# A nanobody against a NIPSNAP domain-containing protein

The surface that the nanobody covered on its target, a NIPSNAP domain-containing protein, was largely helical, with some strand and loop residues alongside. It mixed nonpolar side chains with charged ones.

Target sequence: MLHQLRIYEIFERNKAAFHARFRDHAARIMARHGFKIVAMWETRSATRTEFAYILAWPDAETKAARWASFMADPEWTEIKRVTAIEHGDLVGAIEDRLMVLTDYSPRL

Starting nanobody: QLQLVESGGGLVQAGGSMRLSCAASRNIGDFDVGWHRQAPGKQRELVAKIYLTHIYYADSVKGRFTISRDNTKNTVYLQMNSLKVEDTAVYYCAAWEDSKERWYWGQGTQVTVSS

The predicted pose of the binder on its target:
């Protein structure tokens, strides 16, 4: 079992558009491609607003295959195109960490 | 930065063939790369895309168009066969860099299919 932490810088000027795209489209399409979302958060630092989420994967091979099929999805391609026309870039910096749960951690 | 330059467009008779090329200024092997087209008065539409081993074609071109890539040349191709007047459009190369959530677009190349 692997966990993947993703942290997006999200721009204040289009934060509502980011959440709408994720809530109404990305999460649904991810589910169609076998993503298991553990949880999603918004957080704020002194310098930026962030959207963070954790994915659960049985192994790295499944992670790679499901990310590839999600990225290949033509509905997702069209949604990204339309939102870029309407709002410009929604996301700035991206952090992506593959993590292994410690044996003393509570189960997720 | 990434630059995309399309070439290969022009005038062709219906039933003919044409190959478009999209040359990238750097390696795009891990990018989602596709061809979009826009006919006069129409919305831009995705025609074909390639990401890793995944390939997509719009129903209107399936069986007639083939997308391919040559990563040693940083180039993506669209082979268009059995062309129809309805294929007349400006064809745009586009790449999505997922690690940065950014689109890159070429300038477009005109394809005109005469009857």
């Amino acid at each position: 079992m692997l966990h993947q932490l993703r942290i997006y810088e999200i721009f204040e000027r289009n934060k509502a558009a980011f959440h709408a795209r994720f809530r109404d489209h990305a999460a649904r399409i991810m589910a169609r491609h076998g993503f298991k979302i553990v949880a999603m958060w918004e957080t704020r630092s002194a310098t930026r607003t962030e959207f963070a989420y954790i994915l659960a994967w049985p192994d790295a091979e499944t992670k790679a295959a499901r990310w590839a099929s999600f990225m290949a999805d033509p509905e997702w391609t069209e949604i990204k195109r339309v939102t870029a026309i309407e709002h410009g870039d929604l996301v700035g910096a991206i952090e992506d960490r593959l993590m292994v749960l410690t044996d003393y951690s509570p189960r997720l | 930065q990434l630059q995309l330059v399309e070439s290969g467009g022009g005038l062709v008779q219906a039933g003919g063939s044409m190959r478009l090329s999209c040359a990238a200024s750097r390696n795009i092997g891990d990018f989602d790369v596709g061809w979009h087209r826009q006919a006069p008065g129409k919305q831009r539409e995705l025609v074909a895309k390639i990401y890793l081993t995944h390939i997509y074609y719009a129903d209107s071109v399936k069986g007639r168009f083939t997308i391919s890539r040559d990563n040693t040349k940083n180039t993506v191709y669209l082979q268009m066969n059995s062309l129809k007047v309805e294929d007349t459009a400006v064809y745009y190369c586009a790449a999505w860099e997922d690690s940065k959530e950014r689109w890159y677009w070429g300038q477009g190349t005109q394809v005109t299919v005469s009857s």

Residues are numbered sequentially along each chain, without an antibody numbering scheme. The binder's CDR2 loop lay over target residues A68 to T77, while CDR3 reached from M71, K80 and R81 across to R21, D89, V91 and I94. All structures and outcomes here were computed, so even a plausible effect on binding remains an unmeasured prediction. Each design made one substitution in the running best, initially the starting nanobody.

## 1. K100Y

K100Y in CDR3 was predicted to impair binding severely. The lysine had only grazed target V91 and I94, and tyrosine did much the same, also brushing G92. Binder D32 and D98 gained salt bridges to target K80 and R6, respectively, so the contacts did not explain the setback.

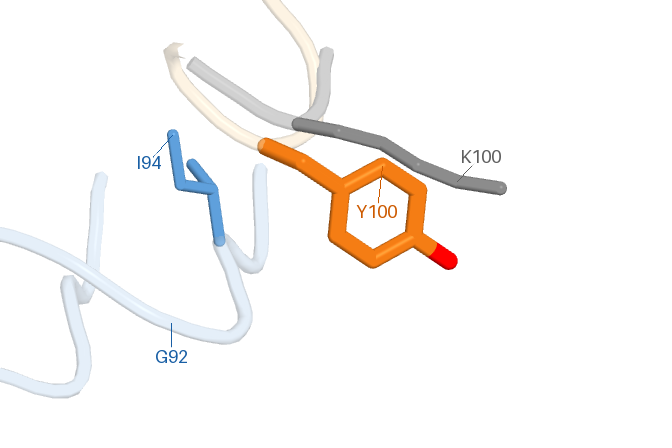
K100Y near target G92 and I94, with the old side chain gray, the new one orange and target residues blue. The close-ups each come from a single predicted structure, whose polar contacts are dashed; the discussion ignores those that don't recur across predictions.

## 2. R102N

The design with R102N in CDR3 was far inferior by the score. Arginine had rested against target D89, formed a salt bridge with it and hydrogen-bonded to the V91 backbone. Short, neutral asparagine probably could not replace these links, although the new complex could not be modelled reliably.

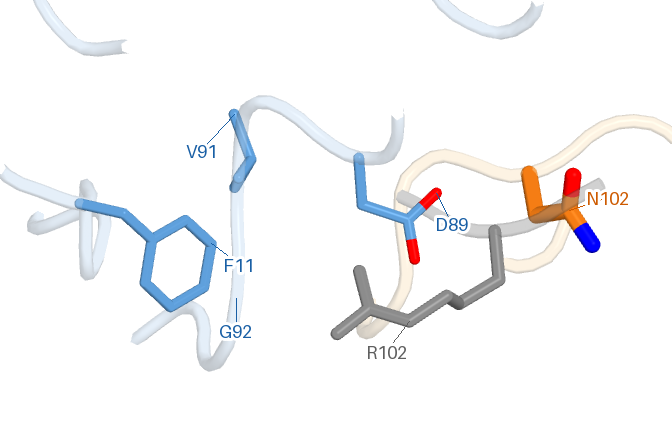
R102N with target F11, D89, V91 and G92.

## 3. R102I

R102I, at the same position, was also predicted to impair binding greatly. Its placement was uncertain, but an isoleucine side chain can form neither a salt bridge nor a hydrogen bond. Both replacements suggested that arginine's charge or reach mattered in the starting design.

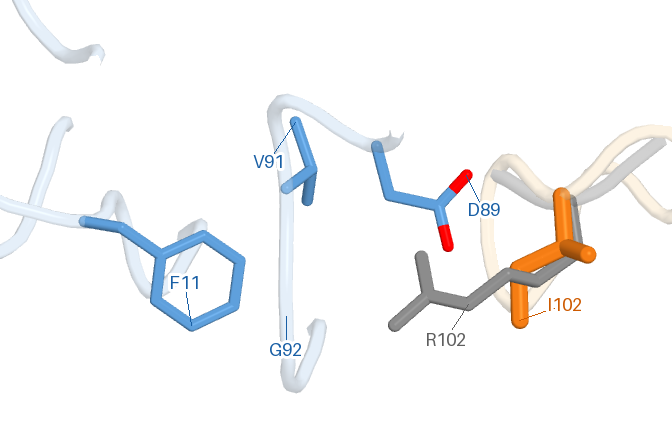
R102I beside target D89, V91 and G92.

## 4. E101M

E101M in CDR3 left the design far inferior by the score. Glutamate had paired with the positive charge of target R21 while lying against V91 and I94. Methionine cannot make that salt bridge, a possible cost, but no dependable structure emerged to show what it did instead.

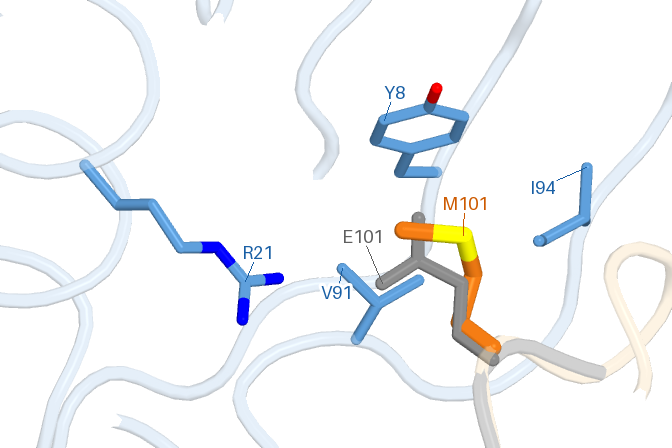
E101M among target Y8, R21, V91 and I94.

## 5. W103Y

With W103Y in CDR3, predicted binding was badly impaired. Tryptophan had spread across target T77, K80 and R81 and hydrogen-bonded to the K80 backbone. Tyrosine's smaller ring and differently placed donor may have been unable to do both jobs; its own contacts remained uncertain.

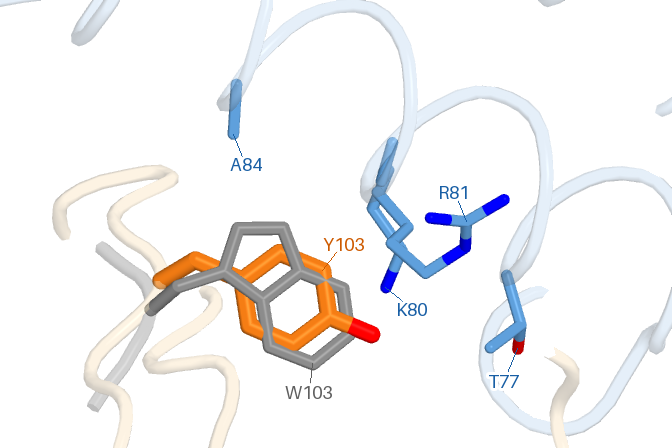
W103Y with target T77, K80, R81 and A84.

## 6. Y51F

Y51F in CDR2 proved far inferior by the score. Tyrosine had leaned on target A68 and M71, and the variant could not be placed with confidence. Only a hydroxyl was removed, and it had shown no hydrogen bond to the target, so the contacts left this large effect unexplained.

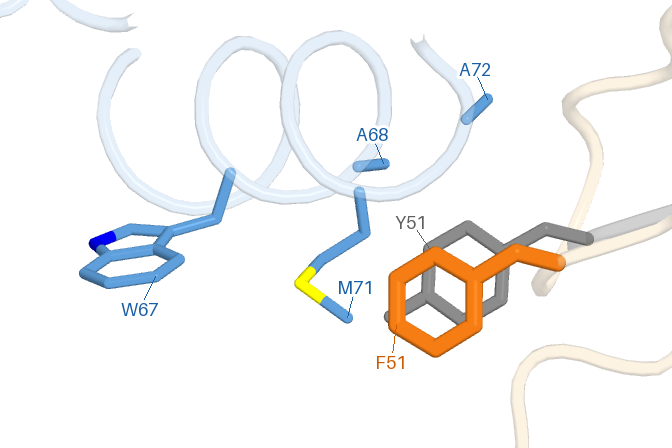
Y51F near target W67, A68, M71 and A72.

## 7. K49Q

K49Q in CDR2 was predicted to improve binding, and this design became the running best. Lysine had hydrogen-bonded to the backbone of target M71 and A72 and rested against T77. Glutamine gave up the M71 bond, kept the other contacts and added a hydrogen bond to T77. A neutral amide, able to both donate and accept, may have suited this uncharged spot better.

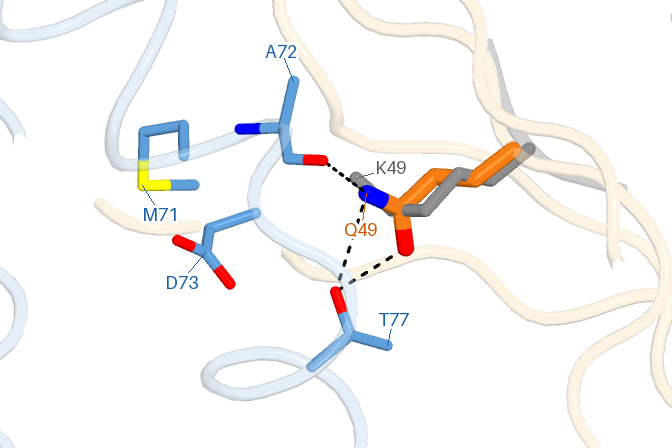
K49Q with target M71, A72, D73 and T77.

## 8. D98R

Adding D98R in CDR3 gave a design far inferior by the score. In the running best, aspartate formed a salt bridge with target R6 and lay against M71. A bulky positive side chain near R6 was plausibly repelled, though the variant's binding geometry was unresolved.

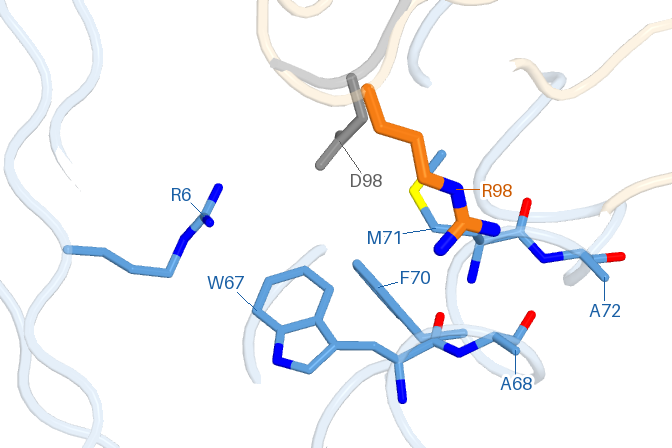
D98R laid onto the earlier design's pose, with target residues including R6, W67 and M71.

## 9. D32L

D32L in CDR1 was superior by the score and was carried forward with K49Q. Both side chains only skimmed target M71, T77 and K80. Elsewhere, binder Y51 gained contact with target A72, while binder R102 lost its packing against D89 and its bond to the V91 backbone, keeping the salt bridge. Removing a charge near nonpolar M71 may have helped, but the contacts offered no clear cause.

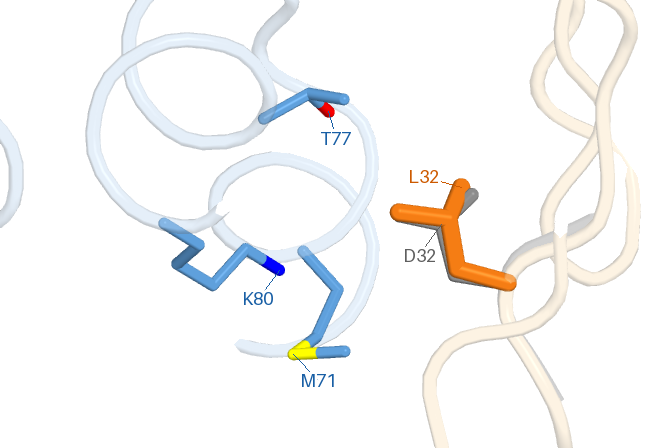
D32L near target M71, T77 and K80.

## 10. E101W

E101W in CDR3 left predicted binding about the same and was not kept. Tryptophan lost the salt bridge but lay against target R21, W76, K80, V91 and I94. Binder R102 also lost its salt bridge to D89, and binder W103 its bond to the K80 backbone. Broad packing may have offset these losses in a way that the smaller methionine, tried in the starting design, could not.

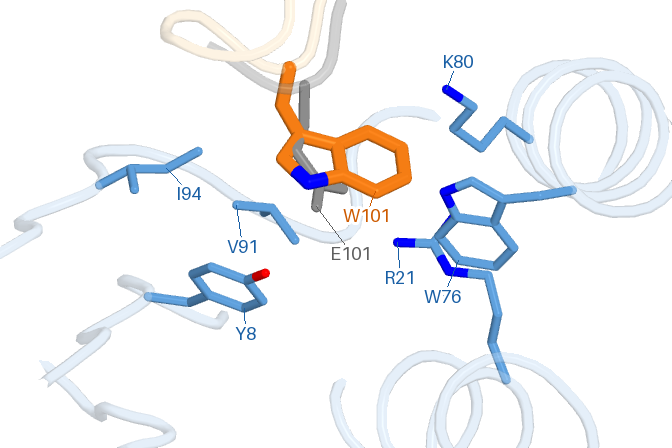
E101W among target Y8, R21, W76, K80, V91 and I94.

## 11. Y51I

Y51I in CDR2 was predicted to impair binding. Isoleucine retained contact with target M71 and A72 but no longer reached A68. Since phenylalanine had also fared poorly, the position seemed to prefer the whole tyrosine, ring and hydroxyl together.

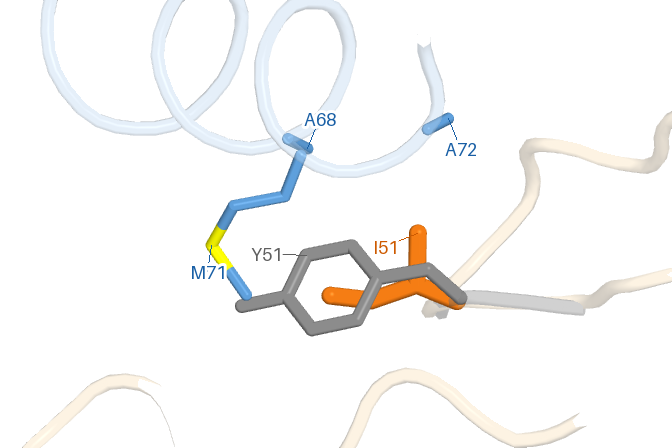
Y51I with target A68, M71 and A72.

## 12. Y56F

By the score, Y56F in CDR2 was about level with the running best, which stayed in place. Either ring sat against target P74. Aromatic faces pack well with proline, and here the hydroxyl appeared dispensable.

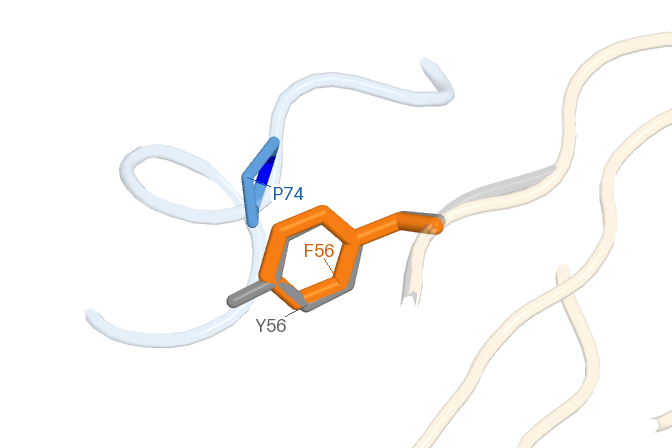
Y56F beside target P74.

## 13. Q49D

Q49D in CDR2 sharply impaired predicted binding. Aspartate lost glutamine's hydrogen bonds to target A72 and T77 and scarcely reached T77, while binder Y51 lost contact with A72. The side chain was probably too short, and a carboxylate cannot donate a hydrogen bond to a backbone carbonyl.

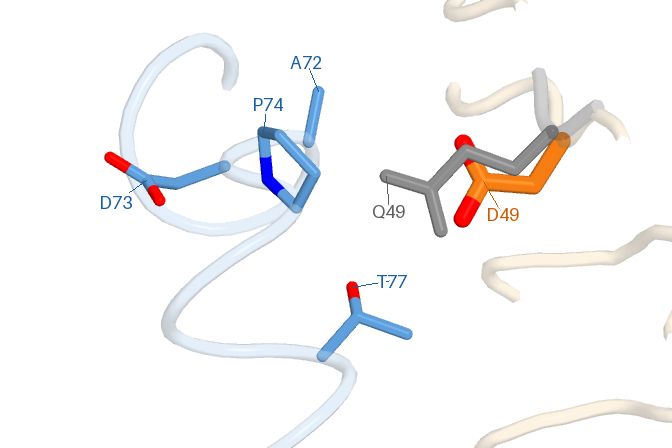
Q49D with target A72, D73, P74 and T77.

## 14. Q49H

Q49H made little difference by the score, so glutamine stayed. Histidine preserved the hydrogen bonds to target A72 and T77 and packed against both. Binder L46 gained a backbone hydrogen bond to target E78, while binder Y51 lost its A72 contact. This fitted a preference for a largely neutral donor of sufficient reach.

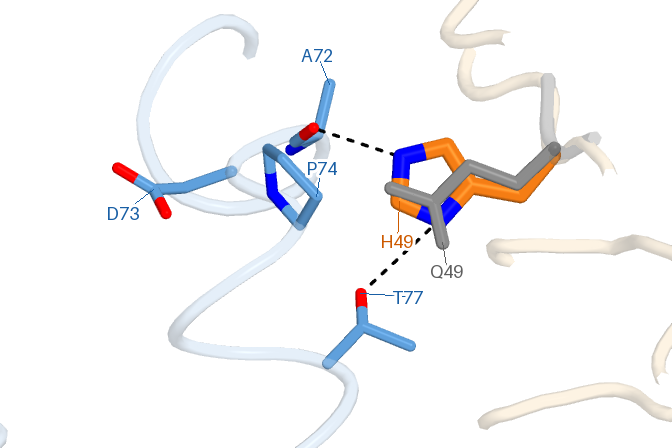
Q49H with target A72, D73, P74 and T77.

## 15. W96Y

The W96Y design, altered in CDR3, was inferior by the score. Tyrosine kept tryptophan's contact with target K80 and added M71, and binder H36 and L46 gained contacts with target E78, H36 also meeting R81. However, L46 left target T77, and binder W103 lost both its packing and its hydrogen bond at K80. The larger ring may have helped hold W103 in place.

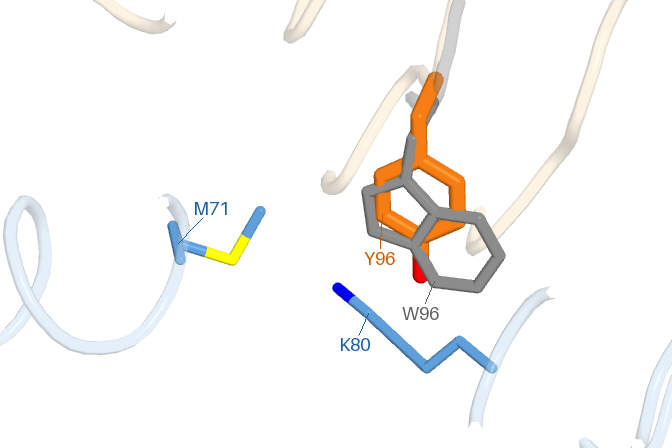
W96Y near target M71 and K80.

## 16. L52I

Predicted binding was essentially unchanged by L52I in CDR2, which was not adopted. Both isomers made only glancing contact with target A68, so moving the branch point probably mattered little.

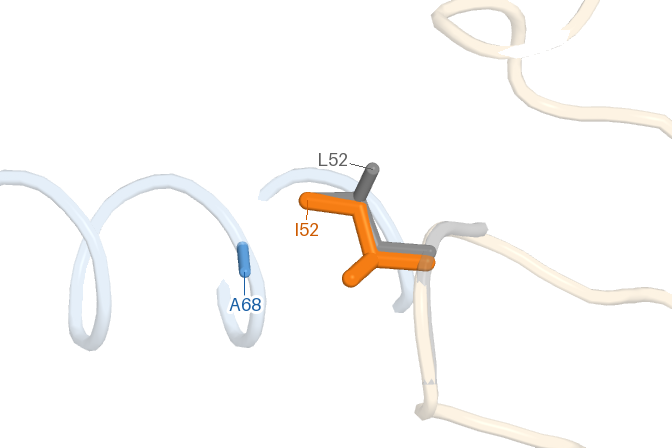
L52I beside target A68.

## 17. W103H

W103H in CDR3 was predicted to impair binding severely. Histidine still met target K80 but lost T77, R81 and the backbone hydrogen bond. Binder L46, Y51 and E101 also lost contact with target T77, A72 and I94, respectively. As with tyrosine, a single ring seemed too small for this site.

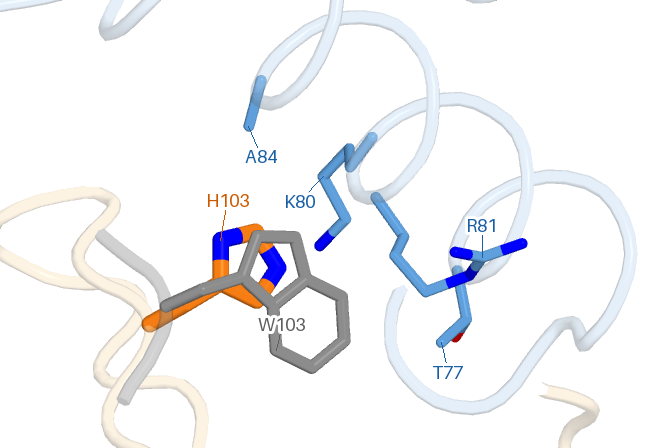
W103H with target T77, K80, R81 and A84.

## 18. S99K

S99K in CDR3 roughly matched the running best by the score and was not retained. Serine and lysine each only brushed target I94, suggesting a peripheral position with room for extra length and charge.

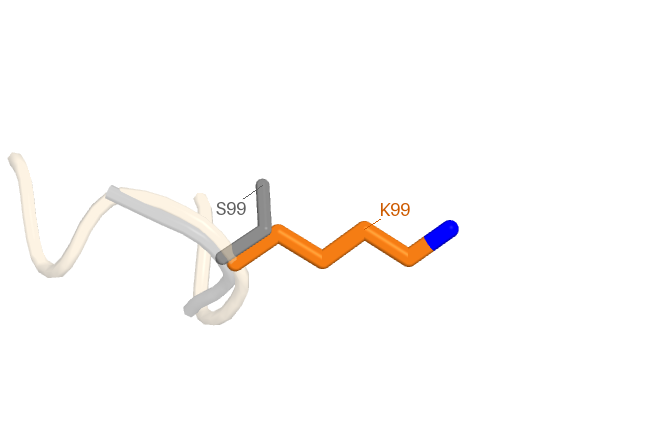
S99K, with no target residue close enough to be drawn.

## The overall best design

The best design carried K49Q and D32L. It was far superior to the starting nanobody by the score, and its interface was predicted with confidence.

Final sequence: QLQLVESGGGLVQAGGSMRLSCAASRNIGDFLVGWHRQAPGKQRELVAQIYLTHIYYADSVKGRFTISRDNTKNTVYLQMNSLKVEDTAVYYCAAWEDSKERWYWGQGTQVTVSS

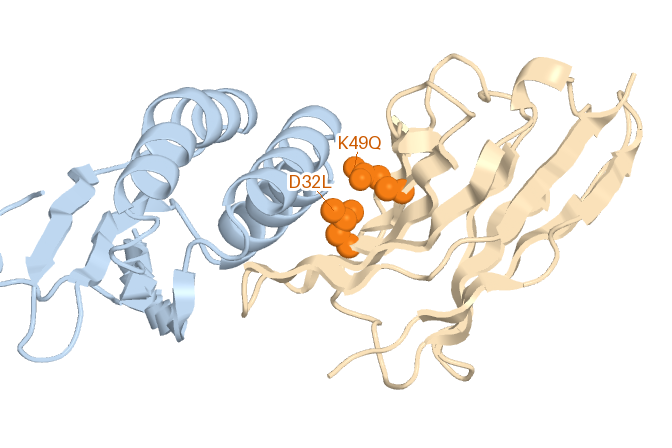
The whole final complex, with the target pale blue, the binder pale orange and binder side chains L32 and Q49 as orange spheres.

## What this target wants from a binder

The predictions favored large aromatics against the target's helical surface: binder W103 across T77, K80 and R81, binder W96 beside K80, and binder Y51 over A68, M71 and A72. Binder position 49 did best with glutamine or histidine, hydrogen-bonding to target A72 and T77, and position 32 did better with leucine than aspartate.

Complementary charges were also favored, with binder R102 facing target D89, binder D98 near target R6 and binder E101 facing target R21, although tryptophan served about as well at 101. Binder positions 52, 56 and 99 tolerated the substitutions tried.

The predictions argued against smaller rings at binder positions 96 and 103, phenylalanine or isoleucine at 51, aspartate at 49, arginine at 98, tyrosine at 100, methionine at 101, and short, uncharged side chains at 102.